The target is the selenocysteinyl-tRNA-specific translation factor from Gammaproteobacteria.

Target sequence: MLAGVGGIDHALLVVACDDGVMAQTREHLAILQLTGNPMLTVALTKADRVDEARVNEVERQVKEVLREYGFAEAKLFITAATEGRGIDALREHLLQLPERGARQPT

Starting antibody Fv: VH: QVQLQQWGAGLLKPSETLSLTCAVYGGSFNEYDYSWIRQPPGKGLEWIGEIIISGYIRYNPSLKSRVTISVDTSKNQFSLKLSSVTAADTAVYYCARSPHDVPLDYFDNWGQGTLVTVSS VL: DVVMTQSPLSLPVTPGEPASISCRSSQSLPSSNGITDLDWYLQKPGQSPQLLIYLASKRASGVPDRFSGSGSGTDFTLKISRVEAEDVGVYYCMQHYNGLRTFGQGTKVEIK

The two are predicted to dock like this:
Amino acid sequence: MLAGVGGIDHALLVVACDDGVMAQTREHLAILQLTGNPMLTVALTKADRVDEARVNEVERQVKEVLREYGFAEAKLFITAATEGRGIDALREHLLQLPERGARQPT
Amino acid sequence: QVQLQQWGAGLLKPSETLSLTCAVYGGSFNEYDYSWIRQPPGKGLEWIGEIIISGYIRYNPSLKSRVTISVDTSKNQFSLKLSSVTAADTAVYYCARSPHDVPLDYFDNWGQGTLVTVSS
Amino acid sequence: DVVMTQSPLSLPVTPGEPASISCRSSQSLPSSNGITDLDWYLQKPGQSPQLLIYLASKRASGVPDRFSGSGSGTDFTLKISRVEAEDVGVYYCMQHYNGLRTFGQGTKVEIK
């Protein structure tokens, strides 16, 4: 799932841990490249539905696909539906993002 | 300038629980991941586990059954508990910080280390 | 589990001479756009470890250019072009590819 945050220069990529990286994940990243490489935040969701080995595998898949599409830096959040703390941390991060696309150079 | 300062009891008897705390000063607490690493005397480094920016916790599988990492965000502190200690758990214990950014995930700051000795 | 194996475990050096430390992983560490999840640390006597090289080849801030890292796949190397007295200590490689962290056994560098 892809959502725009902090104006058009920020994007949130959501990857469910039970699904992993899928074809639509790659389609979303391709669209982000075409629209000017906004700052990217990634949320791995449904972490409570899989074991730790699967969470780690999905994180690896995301790391690799981000590198493939040239996203040099992105904050990675791991959230679970039954755990509010992960969602609160993600919300605080999104609220602190710079307005209008200040990207972090690599 | 960020500083990690750690404390806890340094001498334990077998079967007791090791308990250490690390406080983070001079930087944002909520923007980073935090780990515990240990080093037995004269030996190499062993990663124990971490709490990542979202509150998710990972453990070294070899220690998972005995280890608990917790966080108190109101105090900018995180803690280690290791239960049922033996002489093999004697080590210098470090806390450390890392940016959980793709691709940056190295330990950029370390606490001063705490020697924990488990009597034989 | 990814196991990291360093060689040599002990490296006596003469000041001014080059030194080379090898680190091998039990699994290939994929490289994408020149990025490999392999870092090097130096622990000087009596000190906490400090970051030396990150992403296989990038020097951390303040690290002299006599230090360089290279490698890919399963084989990684740290080189010191001219060893100085302040370079003594134990060098560790660490991988962080799969969400877990694994250190090599360490290589003790000392002046002979």

Every structure and outcome here is a computed prediction, and none has been tested by experiment.

## Mutant 1

We begin with heavy S54T+D101E, numbering each chain sequentially, and computed binding goes down. In CDR-H2, threonine keeps serine's hydrogen bond to the backbone of target I78, but a backbone bond to target G86 gives way to packing. In CDR-H3, glutamate preserves the salt bridge to target K75. Both mutations are conservative, and either could be responsible.

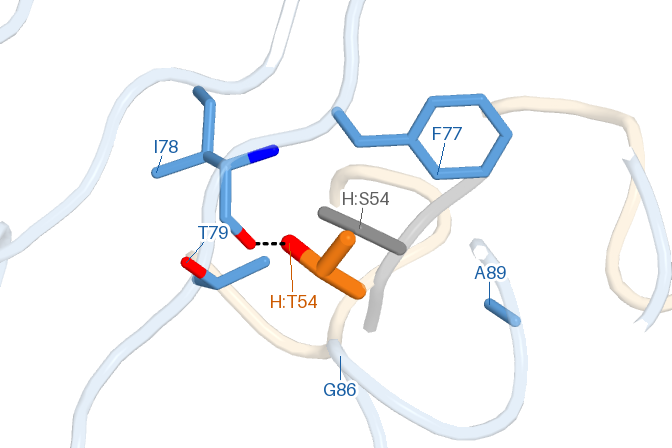
Heavy S54T, old side chain gray and new orange, with target F77, I78 and G86 in blue. Each close-up shows one of several predicted models, with close polar atoms joined by dashes; the text follows the consensus of the predictions, so the two can differ.

## Mutant 2

With heavy E31N+R58Y, computed binding also falls. Heavy R58, in CDR-H2, hydrogen-bonds to target N56 and pairs with target E59. Tyrosine offers packing instead, with no charge to complement that acid. Meanwhile, position 31 in CDR-H1 loses its backbone hydrogen bond to target K75.

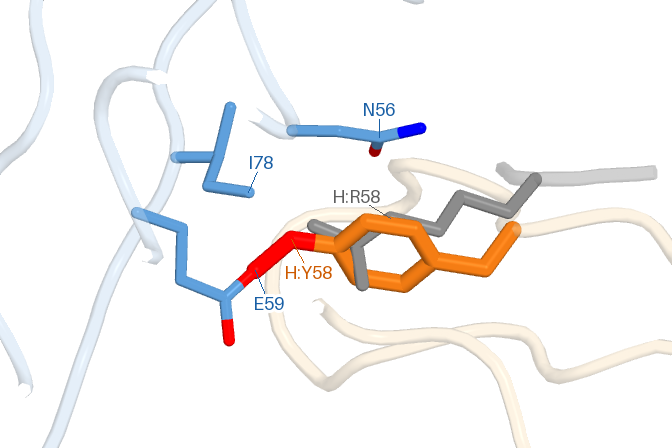
Heavy R58Y beside target N56, E59 and I78.

## Mutant 3

Heavy Y56K + light L100I sends computed binding far down. Heavy Y56 normally rests on target V55 and I78, while light L100 only grazes target N56. The mutant cannot be placed reliably, so we can only infer that a charged lysine suits that hydrophobic patch poorly.

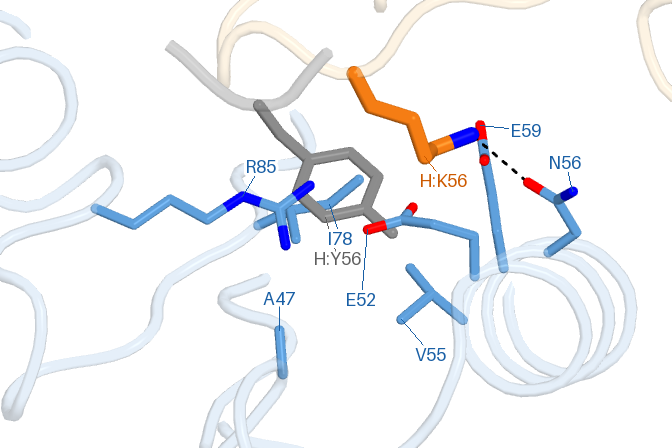
Heavy Y56K with target V55 and I78.

## Mutant 4

Next comes light S32D+G99D, and computed binding drops. In CDR-L1, position 32 still leans on target R67, but gains no salt bridge. In CDR-L3, D99 turns a faint contact with target N56 into a hydrogen bond, yet sits near target E59, where like charges may repel. Light Y97 also loses its hydrogen bond to target R60.

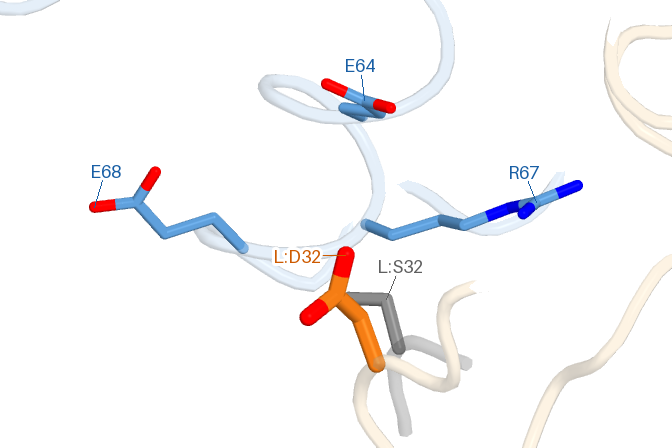
Light S32D near target E64, R67 and E68.

## Mutant 5

For heavy R58K+P103D, computed binding goes up. Lysine keeps the salt bridge to target E59, though not the hydrogen bond to target N56. Where proline hardly meets the target, heavy D103 makes a backbone hydrogen bond with target A72, and neighbouring heavy V102 gains one to target R67.

Removing proline frees a backbone amide and may let CDR-H3 settle differently, although we cannot separate the two mutations. Despite losing light-chain bonds to target K63, this becomes the best design so far, and we carry both mutations forward.

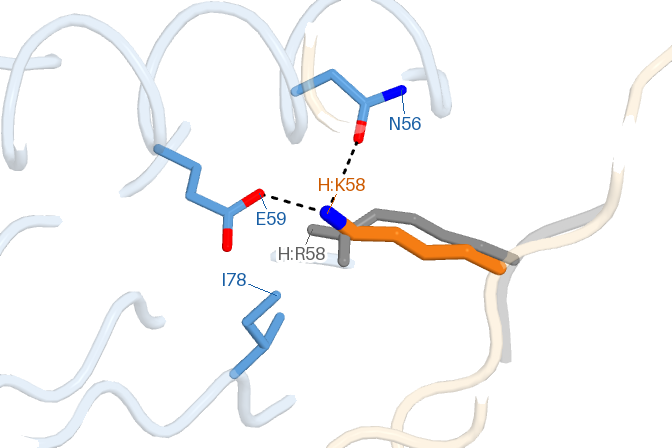
Heavy R58K with target N56, E59 and I78.

## Mutant 6

Now take heavy S54H+Y56S: computed binding falls steeply. Histidine gives up serine's hydrogen bonds to target I78 and G86 and touches target A89 instead. At position 56, serine loses the ring's packing on target A47, V55 and I78. Heavy K64, in the framework, also loses its salt bridge to target E52, suggesting that this whole edge loosens.

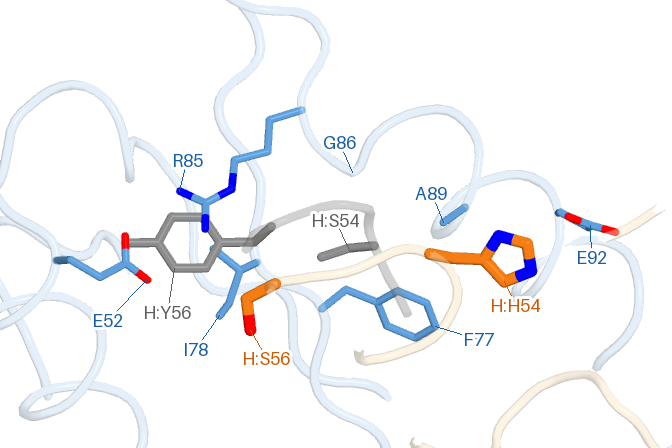
Heavy S54H+Y56S with target I78, G86 and A89.

## Mutant 7

Heavy I53V + light L100I lowers computed binding. Valine is one carbon smaller and no longer packs against target F77, while light position 100 skims target N56 as before. The lost hydrophobic contact is a plausible cause.

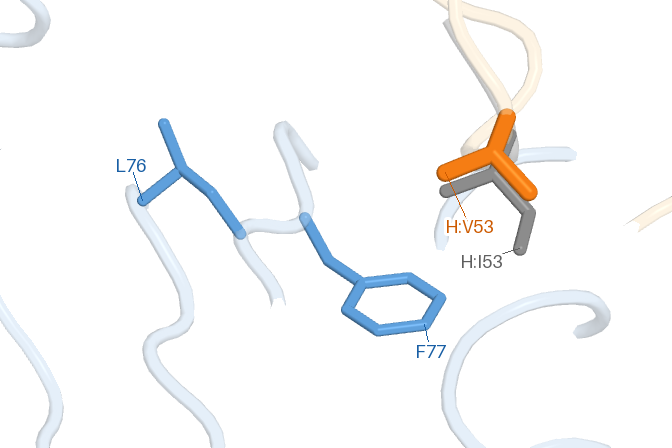
Heavy I53V beside target L76 and F77.

## Mutant 8

With heavy Y56I + light Y97A, computed binding goes down. Isoleucine holds onto target I78 but loses A47 and V55. Alanine gives up tyrosine's hydrogen bond and packing with target R60. Both sites trade a broad ring for something with less reach.

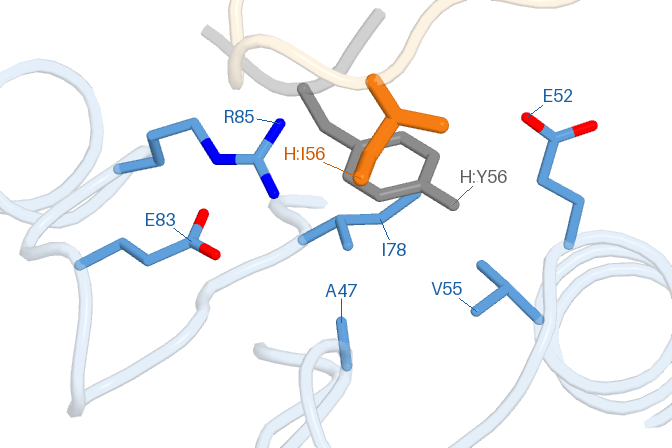
Heavy Y56I with target A47, V55 and I78.

## Mutant 9

Heavy S54R + light Y97V brings a large drop in computed binding. No dependable bound structure emerges, so the new contacts are unknown. Arginine may be too bulky where serine tucks against target I78 and G86, and valine lacks a hydroxyl to bond with target R60.

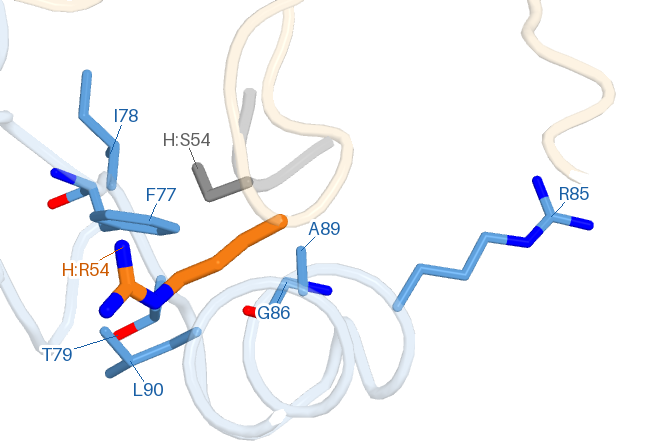
Heavy S54R laid onto the earlier design's pose, with target F77, I78 and G86.

## Mutant 10

After heavy P99W + light S32R, computed binding is far lower, again without a reliable structure. Heavy P99 has no lasting target contact, so tryptophan might disturb the shape of CDR-H3. Light S32 lies against target R67, where another arginine could be repelled.

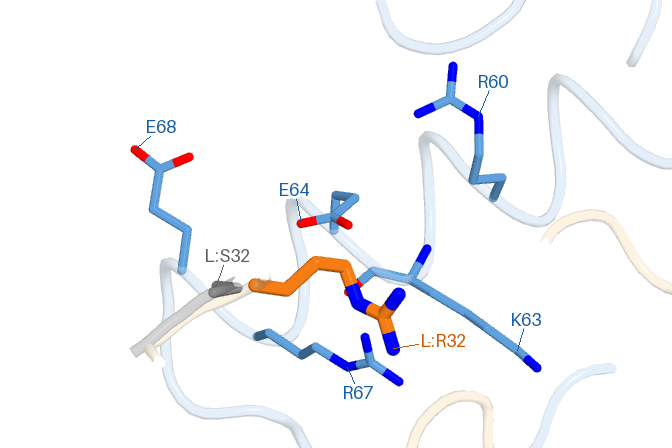
Light S32R laid onto the earlier design's pose, with target K63, E64 and R67.

## Mutant 11

Heavy Y56F + light G99A takes computed binding down. Phenylalanine keeps target I78 but exchanges A47 and V55 for R85, while alanine adds packing against target N56. Tyrosine's hydroxyl may help position the ring, or CDR-L3 may need glycine's flexibility.

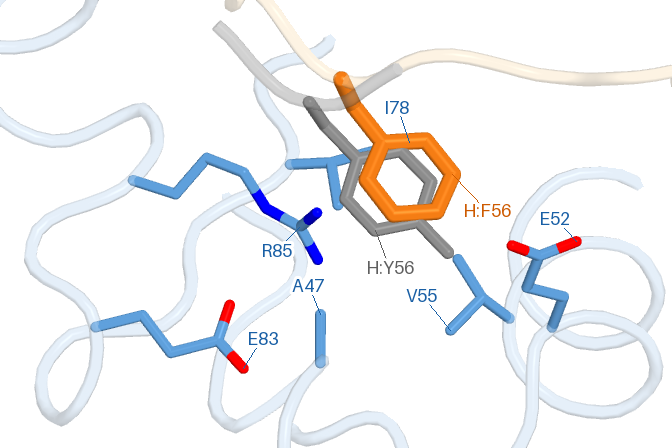
Heavy Y56F among target A47, V55, I78 and R85.

## Mutant 12

With heavy E31D+V102P, computed binding declines. The shorter aspartate loses the hydrogen bond that heavy E31 now makes to target H93. Proline sheds valine's packing on target L66, R67 and A74. Heavy positions 102 and 103 both lose their backbone bonds with target A72, consistent with proline removing an amide hydrogen and constraining the loop.

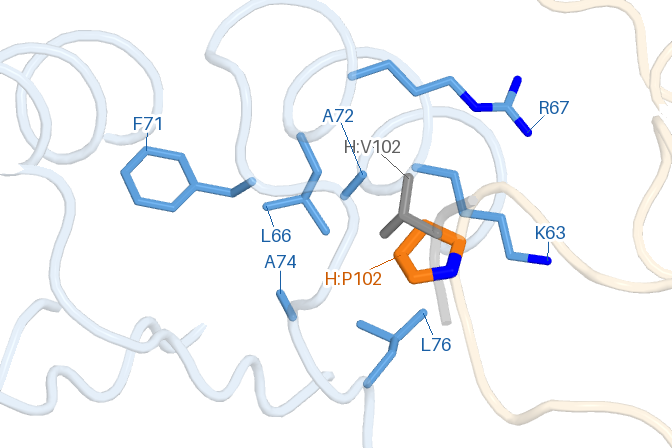
Heavy V102P with target K63, L66, R67, A72 and A74.

## Mutant 13

Heavy I51D + light P30F raises computed binding. Their own contacts do not explain why: before and after, heavy position 51 has no stable target contact, and light position 30 only brushes target E64.

Elsewhere, heavy D103 gains packing and a salt bridge with target R67, while heavy E31 and S54 lose hydrogen bonds. The effect may be indirect, though that bridge also appears in mutants that fare worse. Both mutations join the best design so far.

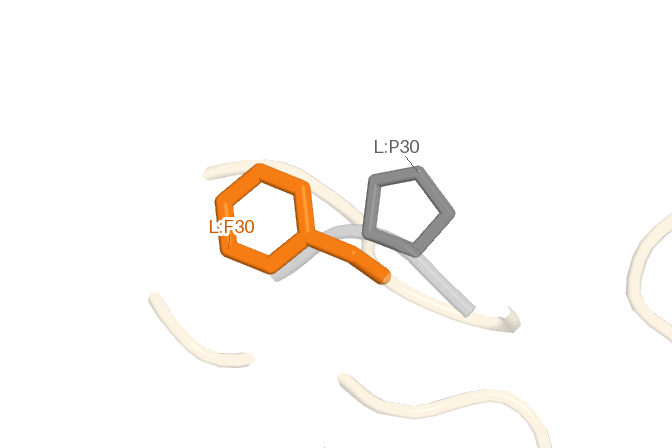
Light P30F, with no target residue close enough to draw.

## Mutant 14

Heavy S98A + light S31D leaves computed binding about the same. Heavy position 98 makes no persistent contact either way. Light D31 replaces a hydrogen bond to target R67 with a salt bridge, but approaches the acidic target E64, and light N33 loses its bond to target R67's backbone. These effects may cancel, and neither mutation is kept.

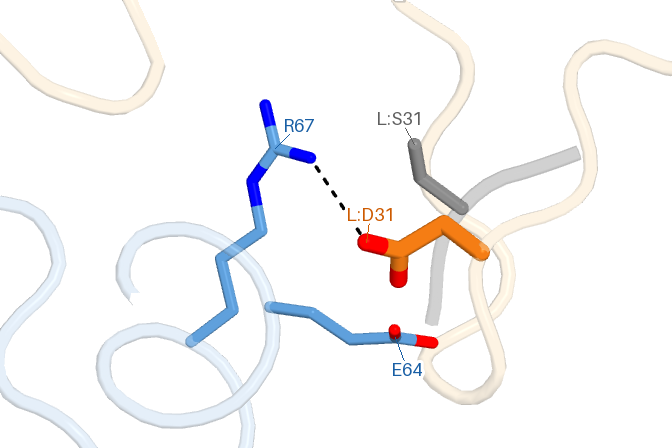
Light S31D with target E64 and R67.

## Mutant 15

For heavy D101G + light S31D, computed binding hardly moves. Light D31 makes the same trade between target R67 and E64. Heavy D101 by now only grazes the target, as does glycine, so there may be little to lose. Neither mutation is carried forward.

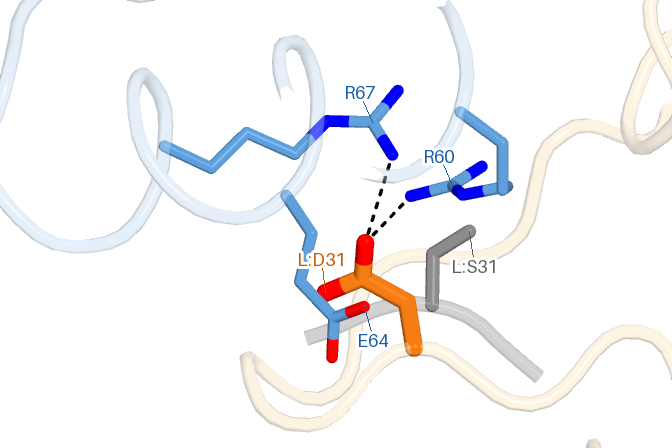
Light S31D near target R60, E64 and R67.

## What this target wants

The best design overall carries heavy I51D+R58K+P103D and light P30F: VH: QVQLQQWGAGLLKPSETLSLTCAVYGGSFNEYDYSWIRQPPGKGLEWIGEDIISGYIKYNPSLKSRVTISVDTSKNQFSLKLSSVTAADTAVYYCARSPHDVDLDYFDNWGQGTLVTVSS VL: DVVMTQSPLSLPVTPGEPASISCRSSQSLFSSNGITDLDWYLQKPGQSPQLLIYLASKRASGVPDRFSGSGSGTDFTLKISRVEAEDVGVYYCMQHYNGLRTFGQGTKVEIK

Its computed binding is far above the starting design's, and its interface is predicted with moderate confidence.

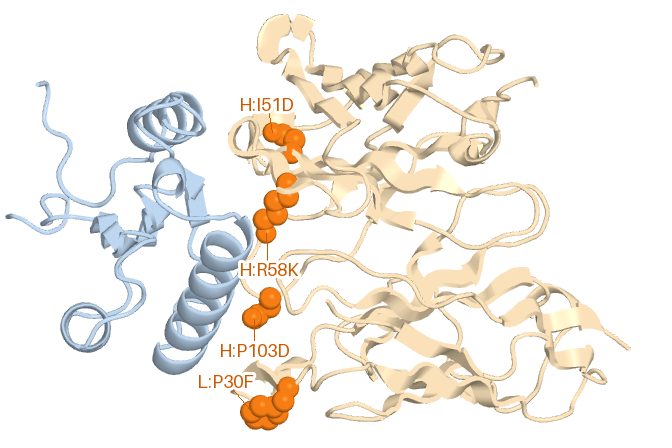
The final complex, target pale blue and binder pale orange, with side chains that differ from the start as orange spheres.

Because the mutations come in pairs, preferences at single positions remain inferences. The predictions favor hydrophobic packing from CDR-H2, with isoleucine at heavy 53 on target F77, tyrosine at heavy 56 on target V55 and I78, and a small serine at heavy 54. They favor positive side chains at heavy 58 and 64, facing target E59 and E52.

Along the target's basic stretch, they favor light Y97 against R60, and heavy V102 and D105 against K63. Target R67 is surrounded by the acids heavy D103 and light D37, polar light S31 and N33, and hydrophobic light I35.

The predictions argue against enlarging heavy 54, shortening heavy 53, replacing either interface tyrosine, removing the charge at heavy 58, or putting proline at heavy 102. Before adding a charge, look at all its neighbours, because this target sets acids and bases side by side.